Student: The target is ZapA, a bacterial cell division protein, here from Negativicutes, and the binder is a 93-residue minibinder.

Target sequence: MSEIKNKVTVEIYGESYALKGNLEEARIRRLAVMLDERMKKTAKVNLRLSPAKIAVLTALNIADEFLRLEQDYLELLELIKEDK

Starting binder: SRAILAEARRLLAQAQEALAADFERGGKDDTDFRKALDLTGQLLDLIVQLPAKRDDKMKDIANFFAIAFLIIVKEANGETDNREAELPVKANQ

The two are predicted to dock like this:
Amino acid sequence: MSEIKNKVTVEIYGESYALKGNLEEARIRRLAVMLDERMKKTAKVNLRLSPAKIAVLTALNIADEFLRLEQDYLELLELIKEDK
Amino acid sequence: SRAILAEARRLLAQAQEALAADFERGGKDDTDFRKALDLTGQLLDLIVQLPAKRDDKMKDIANFFAIAFLIIVKEANGETDNREAELPVKANQ
């Protein structure tokens, strides 16, 4: 099985990471920049948290946003189906 | 899809609770943090099953979460060598 996977080295919250995936390099770089900025914002309001704890808090906030969007989408679909 | 979403929201709430407990304990031991980490990993597994069918932004958010989780695991384990991640959500199909 052969998939084209772009490998991009990025800096996130002061550390370098090699990210790879079946995405364009520019998208991978954009995700890294966005995550770096989200972690920095989280750190500003959560002083004295370790980088690992900042990352967990950031990840859970991202997950919450994702699940809220998915919930809204499913509720919209149900409203369309409930048109009786 | 609704069942997966409901379970994902339950895992999110449990992970948030575990992390809050860790903050309240001042990090004296890492039991609650490790619980939050485990729950976050289970959450990632469910989120990648919720295909972002609508647009690329939702797919980017799922990959965004995956990168954040990789960072968590590497930082929590003190790993400095293998900072490599494979993004779980493919470009649009």
């Amino acid at each position: 099985m052969s998939e084209i996977k772009n490998k991009v080295t990025v800096e996130i919250y002061g550390e370098s990471y090699a990210l790879k995936g079946n995405l364009e390099e520019a998208r991978i770089r954009r995700l890294a920049v966005m995550l770096d900025e989200r972690m920095k914002k989280t750190a500003k309001v959560n002083l004295r948290l370790s980088p690992a704890k900042i990352a967990v808090l950031t990840a859970l906030n991202i997950a919450d946003e994702f699940l809220r969007l998915e919930q809204d989408y499913l509720e919209l679909l149900e409203l369309i189906k409930e048109d009786k | 899809s609704r069942a997966i979403l409901a379970e994902a929201r339950r895992l999110l709430a449990q992970a948030q609770e575990a992390l809050a407990a860790d903050f309240e304990r001042g990090g004296k031991d890492d039991t609650d943090f490790r619980k939050a980490l485990d729950l976050t990993g289970q959450l990632l597994d469910l989120i990648v099953q919720l295909p972002a069918k609508r647009d690329d932004k939702m797919k980017d958010i799922a990959n965004f979460f995956a990168i954040a989780f990789l960072i968590i695991v590497k930082e929590a384990n003190g790993e400095t060598d293998n900072r490599e991640a494979e993004l779980p959500v493919k470009a649009n199909q």

What is the site like?

Tutor: It is a largely hydrophobic helical surface with charged borders, next to an exposed strand edge. The binder covers it with three helices and pairs its tail with the strand. All structures and binding changes here are computed, not measured.

Student: Is the binder's E86D variant predicted to bind more strongly than the start?

Tutor: No, it is predicted to be equivalent. Glu86, in the binder's short strand, lies against target Lys5 and forms a salt bridge with it. The shorter aspartate loses that packing but bridges to both Lys5 and Lys20 of the target. The start remains the current lead.

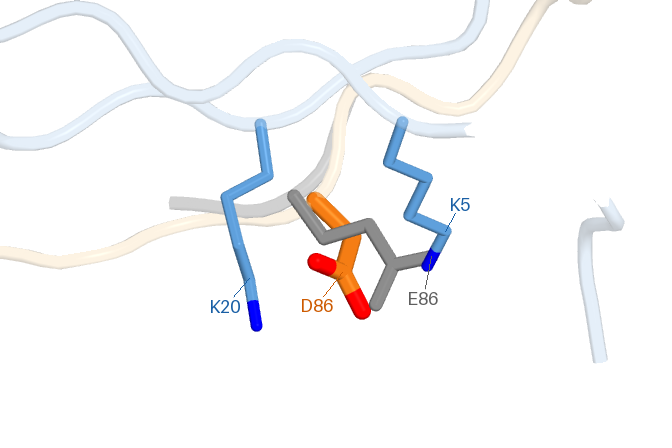
E86D beside target Lys5 and Lys20, with the old side chain gray, the new one orange and target residues blue. The close-ups each come from a single predicted structure, whose polar contacts are dashed; the text goes by what most predictions agree on, which may be fewer bonds.

Student: How does L19M change predicted binding?

Tutor: It leaves it as is. In the binder's first helix, Leu19 rests on target Val56 and Leu57. Methionine, similarly hydrophobic but more flexible, keeps both and also reaches target Lys53, to no evident advantage.

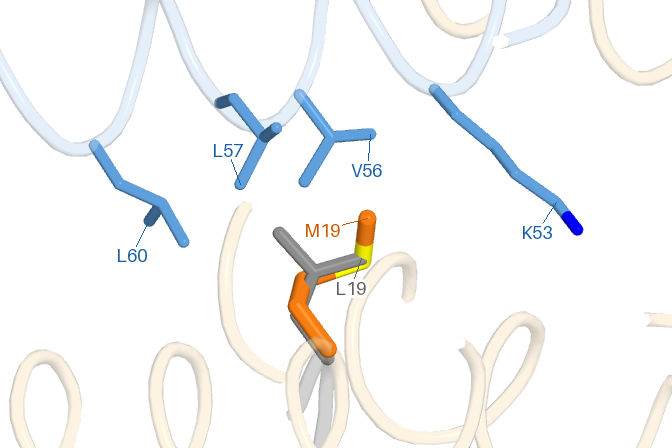
L19M with target Lys53, Val56, Leu57 and Leu60.

Student: Is I47V expected to increase affinity?

Tutor: No change is expected. Ile47, in the binder's second helix, touches target Ala63 and Phe66. Valine, one carbon smaller, keeps only Phe66, so the Ala63 contact seems dispensable here.

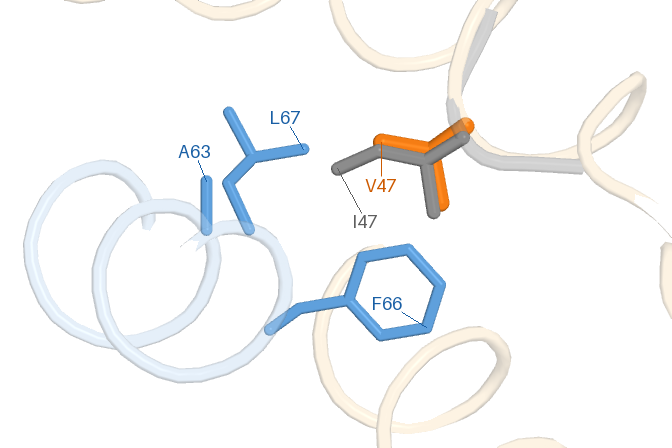
I47V near target Ala63, Phe66 and Leu67.

Student: Should L43Y go into affinity maturation?

Tutor: No, it is predicted to undermine binding. Leu43, also in the binder's second helix, sits against target Ala63. Tyrosine adds a hydrogen bond to that residue's backbone and reaches target Leu67. However, binder Leu5 loses target Leu67 and Gln71, and binder Ile47 loses Ala63. The bulky ring probably disturbs its neighbours' packing.

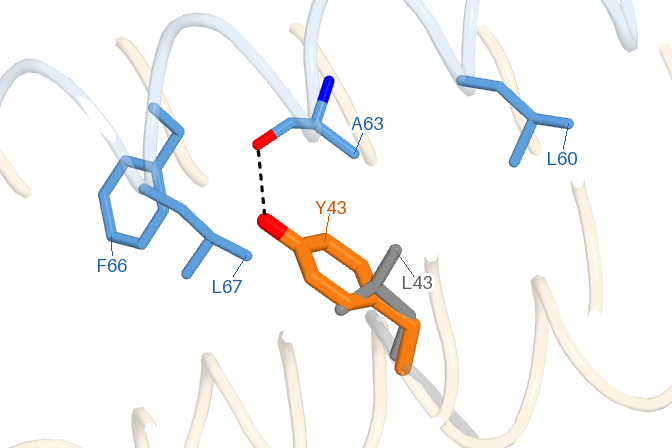
L43Y among target Leu60, Ala63, Phe66 and Leu67.

Student: Can R54M be regarded as beneficial for engaging the target?

Tutor: No, it is modelled as inconsequential. Arg54, in a binder loop, forms a salt bridge with target Glu70 and leans on Tyr73. Methionine trades these for target Phe66, while binder Asp56 gains a backbone hydrogen bond to target Arg27. The changes may cancel out.

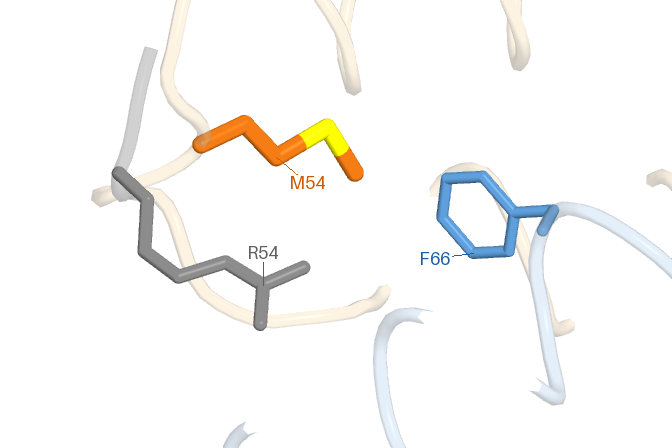
R54M by target Phe66, with the old binder laid onto the new pose.

Student: Is the F64L variant predicted to be a stronger binder than the current lead?

Tutor: Yes, far stronger in the prediction. Phe64, in the binder's third helix, contacts target Met34, Leu35, Arg38 and Ile62. Leucine keeps them all and adds target Leu31. Elsewhere, binder Ile47 reaches target Leu67, binder Ile61 reaches target Glu65, and binder Asp56 gains the backbone bond to target Arg27. A smaller, branched side chain plausibly fits this mostly aliphatic patch better than a rigid ring. This variant becomes the current lead.

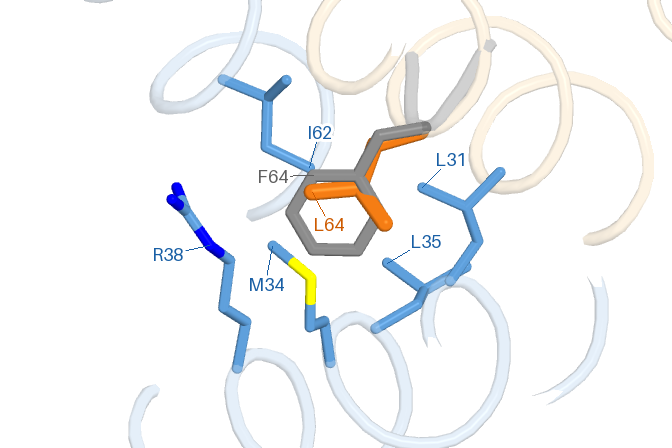
F64L against target Leu31, Met34, Leu35, Arg38 and Ile62.

Student: Briefly, what does adding K59G do to binding?

Tutor: Predicted binding stays where it is. Lys59, in the binder's third helix, only grazes target Arg27, and glycine makes no lasting contact, so there is apparently little to lose.

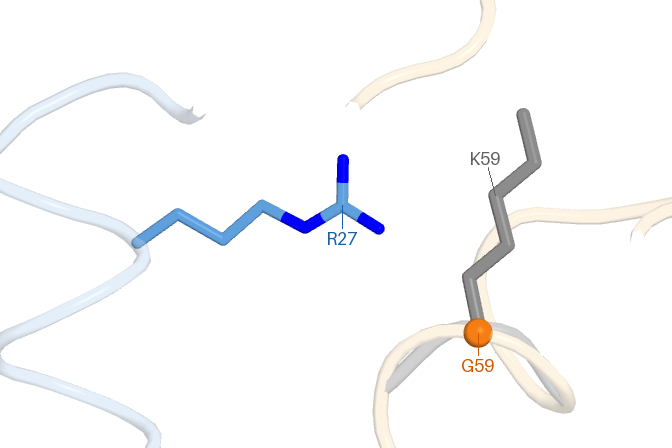
K59G near target Arg27.

Student: Would you expect A8T to raise affinity?

Tutor: No, it is expected to stay level. Alanine and threonine both meet target Leu67 from the first helix. Binder Phe65 gains target Ile62, but binder Leu43 and Ile47 lose target Ala63 and Leu67 respectively, which suggests packing is merely redistributed.

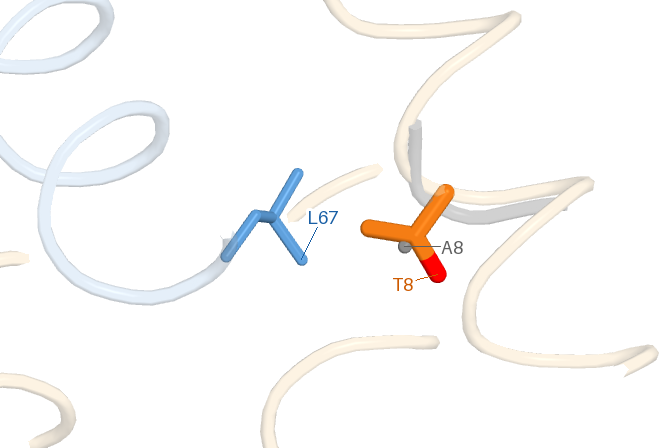
A8T beside target Leu67.

Student: Does R9K belong in a maturation round?

Tutor: It is optional, as computed binding seems unaffected. Arg9, in the binder's first helix, lies against target Leu67 and hydrogen-bonds to its backbone. Lysine keeps the charge and moves both interactions to target Gln71, apparently an even trade. The current lead keeps arginine.

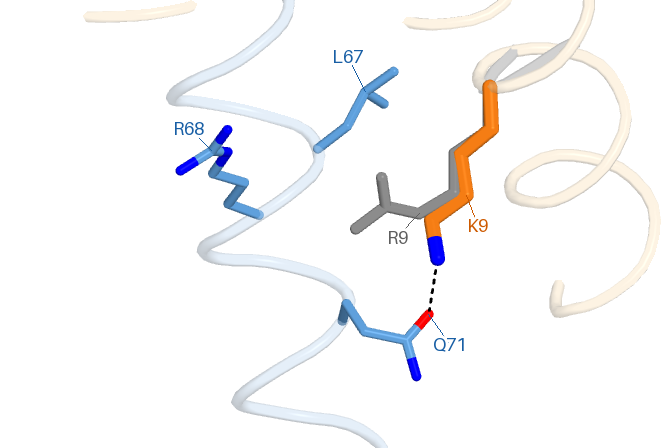
R9K with target Leu67, Arg68 and Gln71.

Student: Does F33I count as beneficial for engagement?

Tutor: No, it is predicted to make little difference. Phe33, in the binder's second helix, covers target Ala52, Lys53 and Val56. Isoleucine only brushes the latter two, and binder Thr40 loses target Leu60. The contacts don't explain why these losses are tolerated.

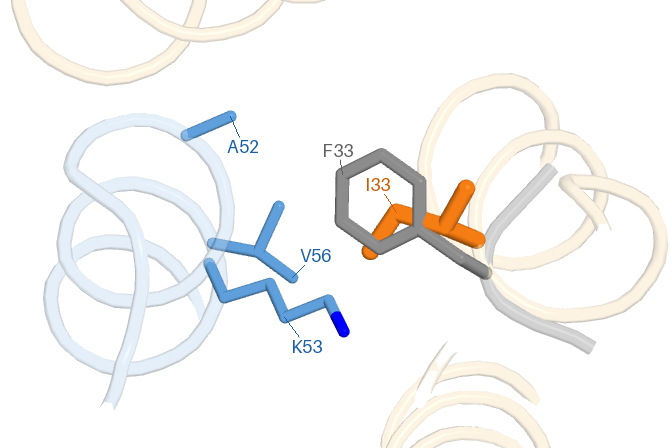
F33I near target Ala52, Lys53 and Val56.

Student: Does I72G give a stronger predicted binder than the current lead?

Tutor: Yes, it is predicted to be stronger. Ile72, in the binder's third helix, presses on target Ala55 and Val56, whereas glycine just skims them and Ala52. Some other contacts go too, including binder Leu64 with target Arg38, so contacts alone don't explain the gain. Glycine usually destabilizes a helix, but removing bulk here may relieve crowding. The current lead now carries F64L and I72G.

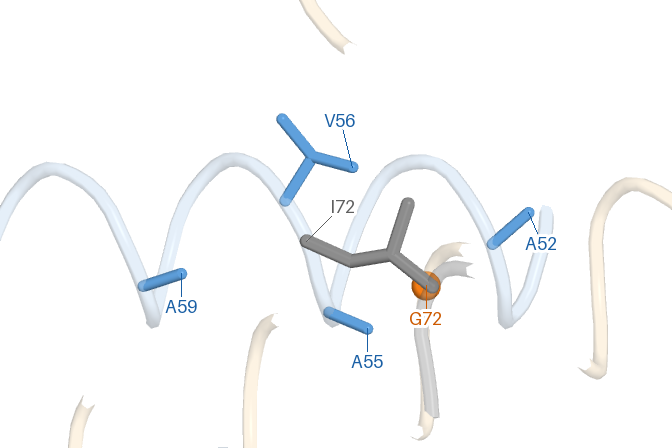
I72G facing target Ala52, Ala55, Val56 and Ala59.

Student: How does the next step, F23I, alter binding?

Tutor: It leaves modelled binding unchanged. Phe23, in the binder's first helix, spans target Leu49, Lys53 and Leu57. Isoleucine holds only Leu49, so the ring's extra reach seems to matter little.

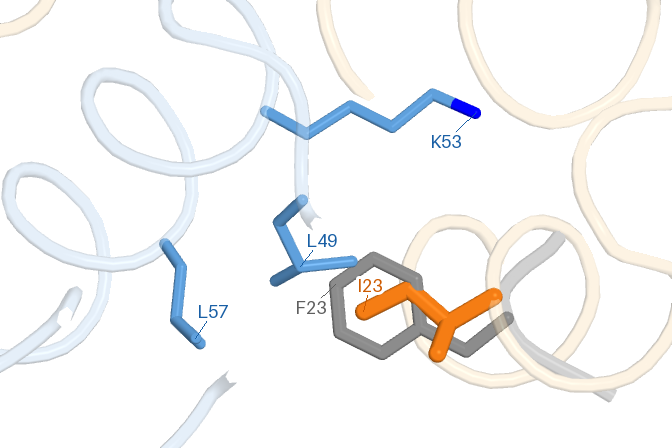
F23I with target Leu49, Lys53 and Leu57.

Student: Is an increase in affinity expected from R9Q?

Tutor: No, nor a decrease. In the current lead, Arg9 rests against target Leu67, while the neutral glutamine instead hydrogen-bonds to target Gln71. Together with the lysine step, this suggests the position accepts various long polar side chains, charged or not.

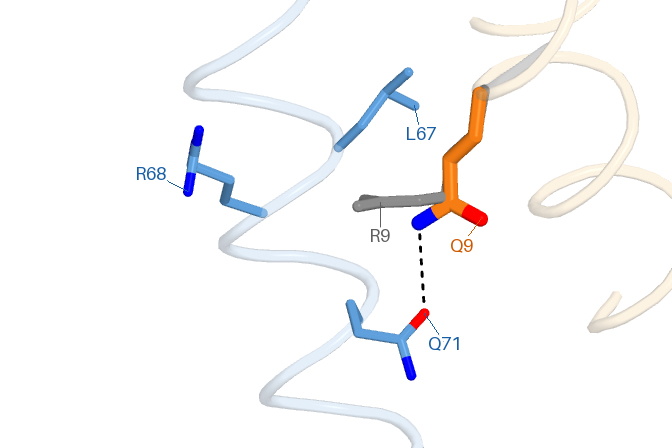
R9Q beside target Leu67, Arg68 and Gln71.

Student: Should the A68L mutation be taken into maturation?

Tutor: No, it is predicted to weaken binding. Ala68, in the binder's third helix, nestles against target Leu35 and Ala59. Leucine additionally touches target Met39, Thr58 and Ile62, while binder Ile47 loses target Leu67. The space probably suits a methyl group, so the extra contacts may reflect crowding. Alanine stays.

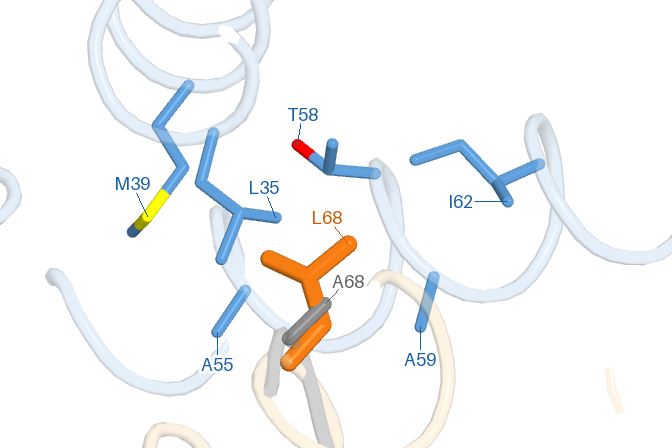
A68L among target Leu35, Met39, Ala55, Thr58, Ala59 and Ile62.

Student: Can K90P be considered helpful for engaging ZapA?

Tutor: No, its computed effect is negligible. Lys90, in the binder's tail loop, touches target Asn22, and so does proline. The loop seems to tolerate both a stiffer backbone and the loss of charge.

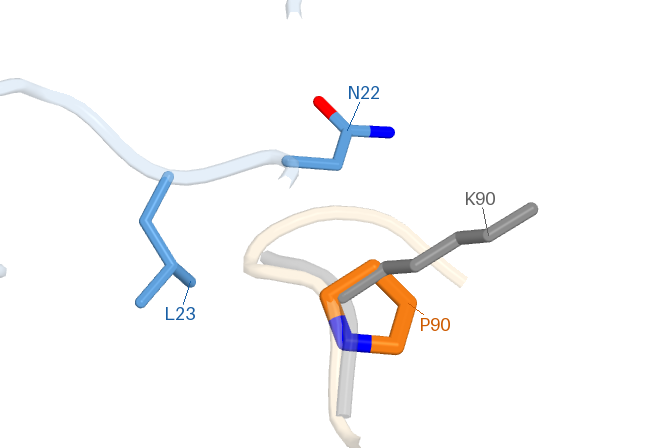
K90P near target Asn22 and Leu23.

Student: Is the E86Y variant predicted to bind more tightly than the current lead?

Tutor: No, it is predicted to be equivalent. Binder Glu86 gives up its packing and salt bridge with target Lys5, and tyrosine lies against target Met1, Ile4 and Lys20 instead. Since aspartate is also tolerated, this strand may depend more on backbone pairing than on this side chain.

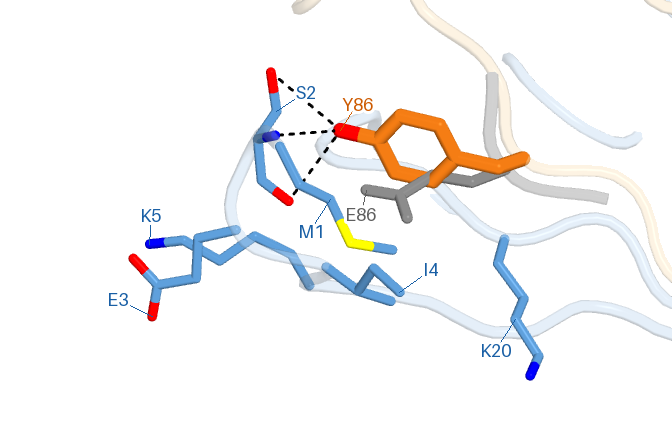
E86Y with target Met1, Ser2, Glu3, Ile4, Lys5 and Lys20.

Student: Which design comes out best overall?

Tutor: The one carrying only F64L and I72G. It is predicted to bind far better than the start, and its interface is modelled with confidence.

Its sequence is: SRAILAEARRLLAQAQEALAADFERGGKDDTDFRKALDLTGQLLDLIVQLPAKRDDKMKDIANLFAIAFLIGVKEANGETDNREAELPVKANQ

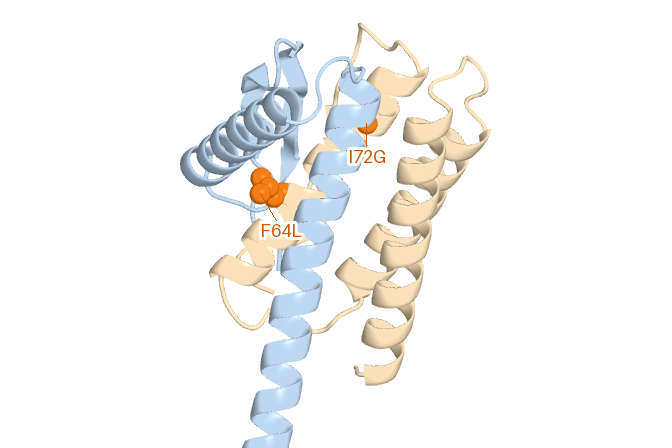
The whole final complex, with the target pale blue, the binder pale orange and the changes F64L and I72G marked by orange spheres.

Student: So what does this target want from a binder?

Tutor: The predictions favor a hydrophobic face without excess bulk, especially along the binder's third helix. They prefer leucine to phenylalanine at position 64, against target Leu31, Met34, Leu35 and Ile62. They prefer alanine to leucine at 68, facing target Leu35 and Ala59, and glycine to isoleucine at 72, opposite target Ala55 and Val56. In the second helix, leucine fares better than tyrosine at 43, over target Ala63.

Around that core, binder Leu5 and Leu12 cover target Leu67, and binder Ile47, Met58 and Ile61 gather around target Phe66. Binder Asp56 and Asp60 pair with target Arg27, and the tail makes backbone hydrogen bonds to target Ala18, Lys20 and Asn22. Most of these contacts are not probed by a mutation, so their importance is inferred from the model.

Binder positions 8, 9, 19, 23, 33, 47, 54, 59, 86 and 90 accept the mutations tried without predicted gain. What the predictions advise against is large side chains at 43, 68 and 72, which face the target's alanines, and an aromatic ring at 64, even where the extra bulk brings more contacts.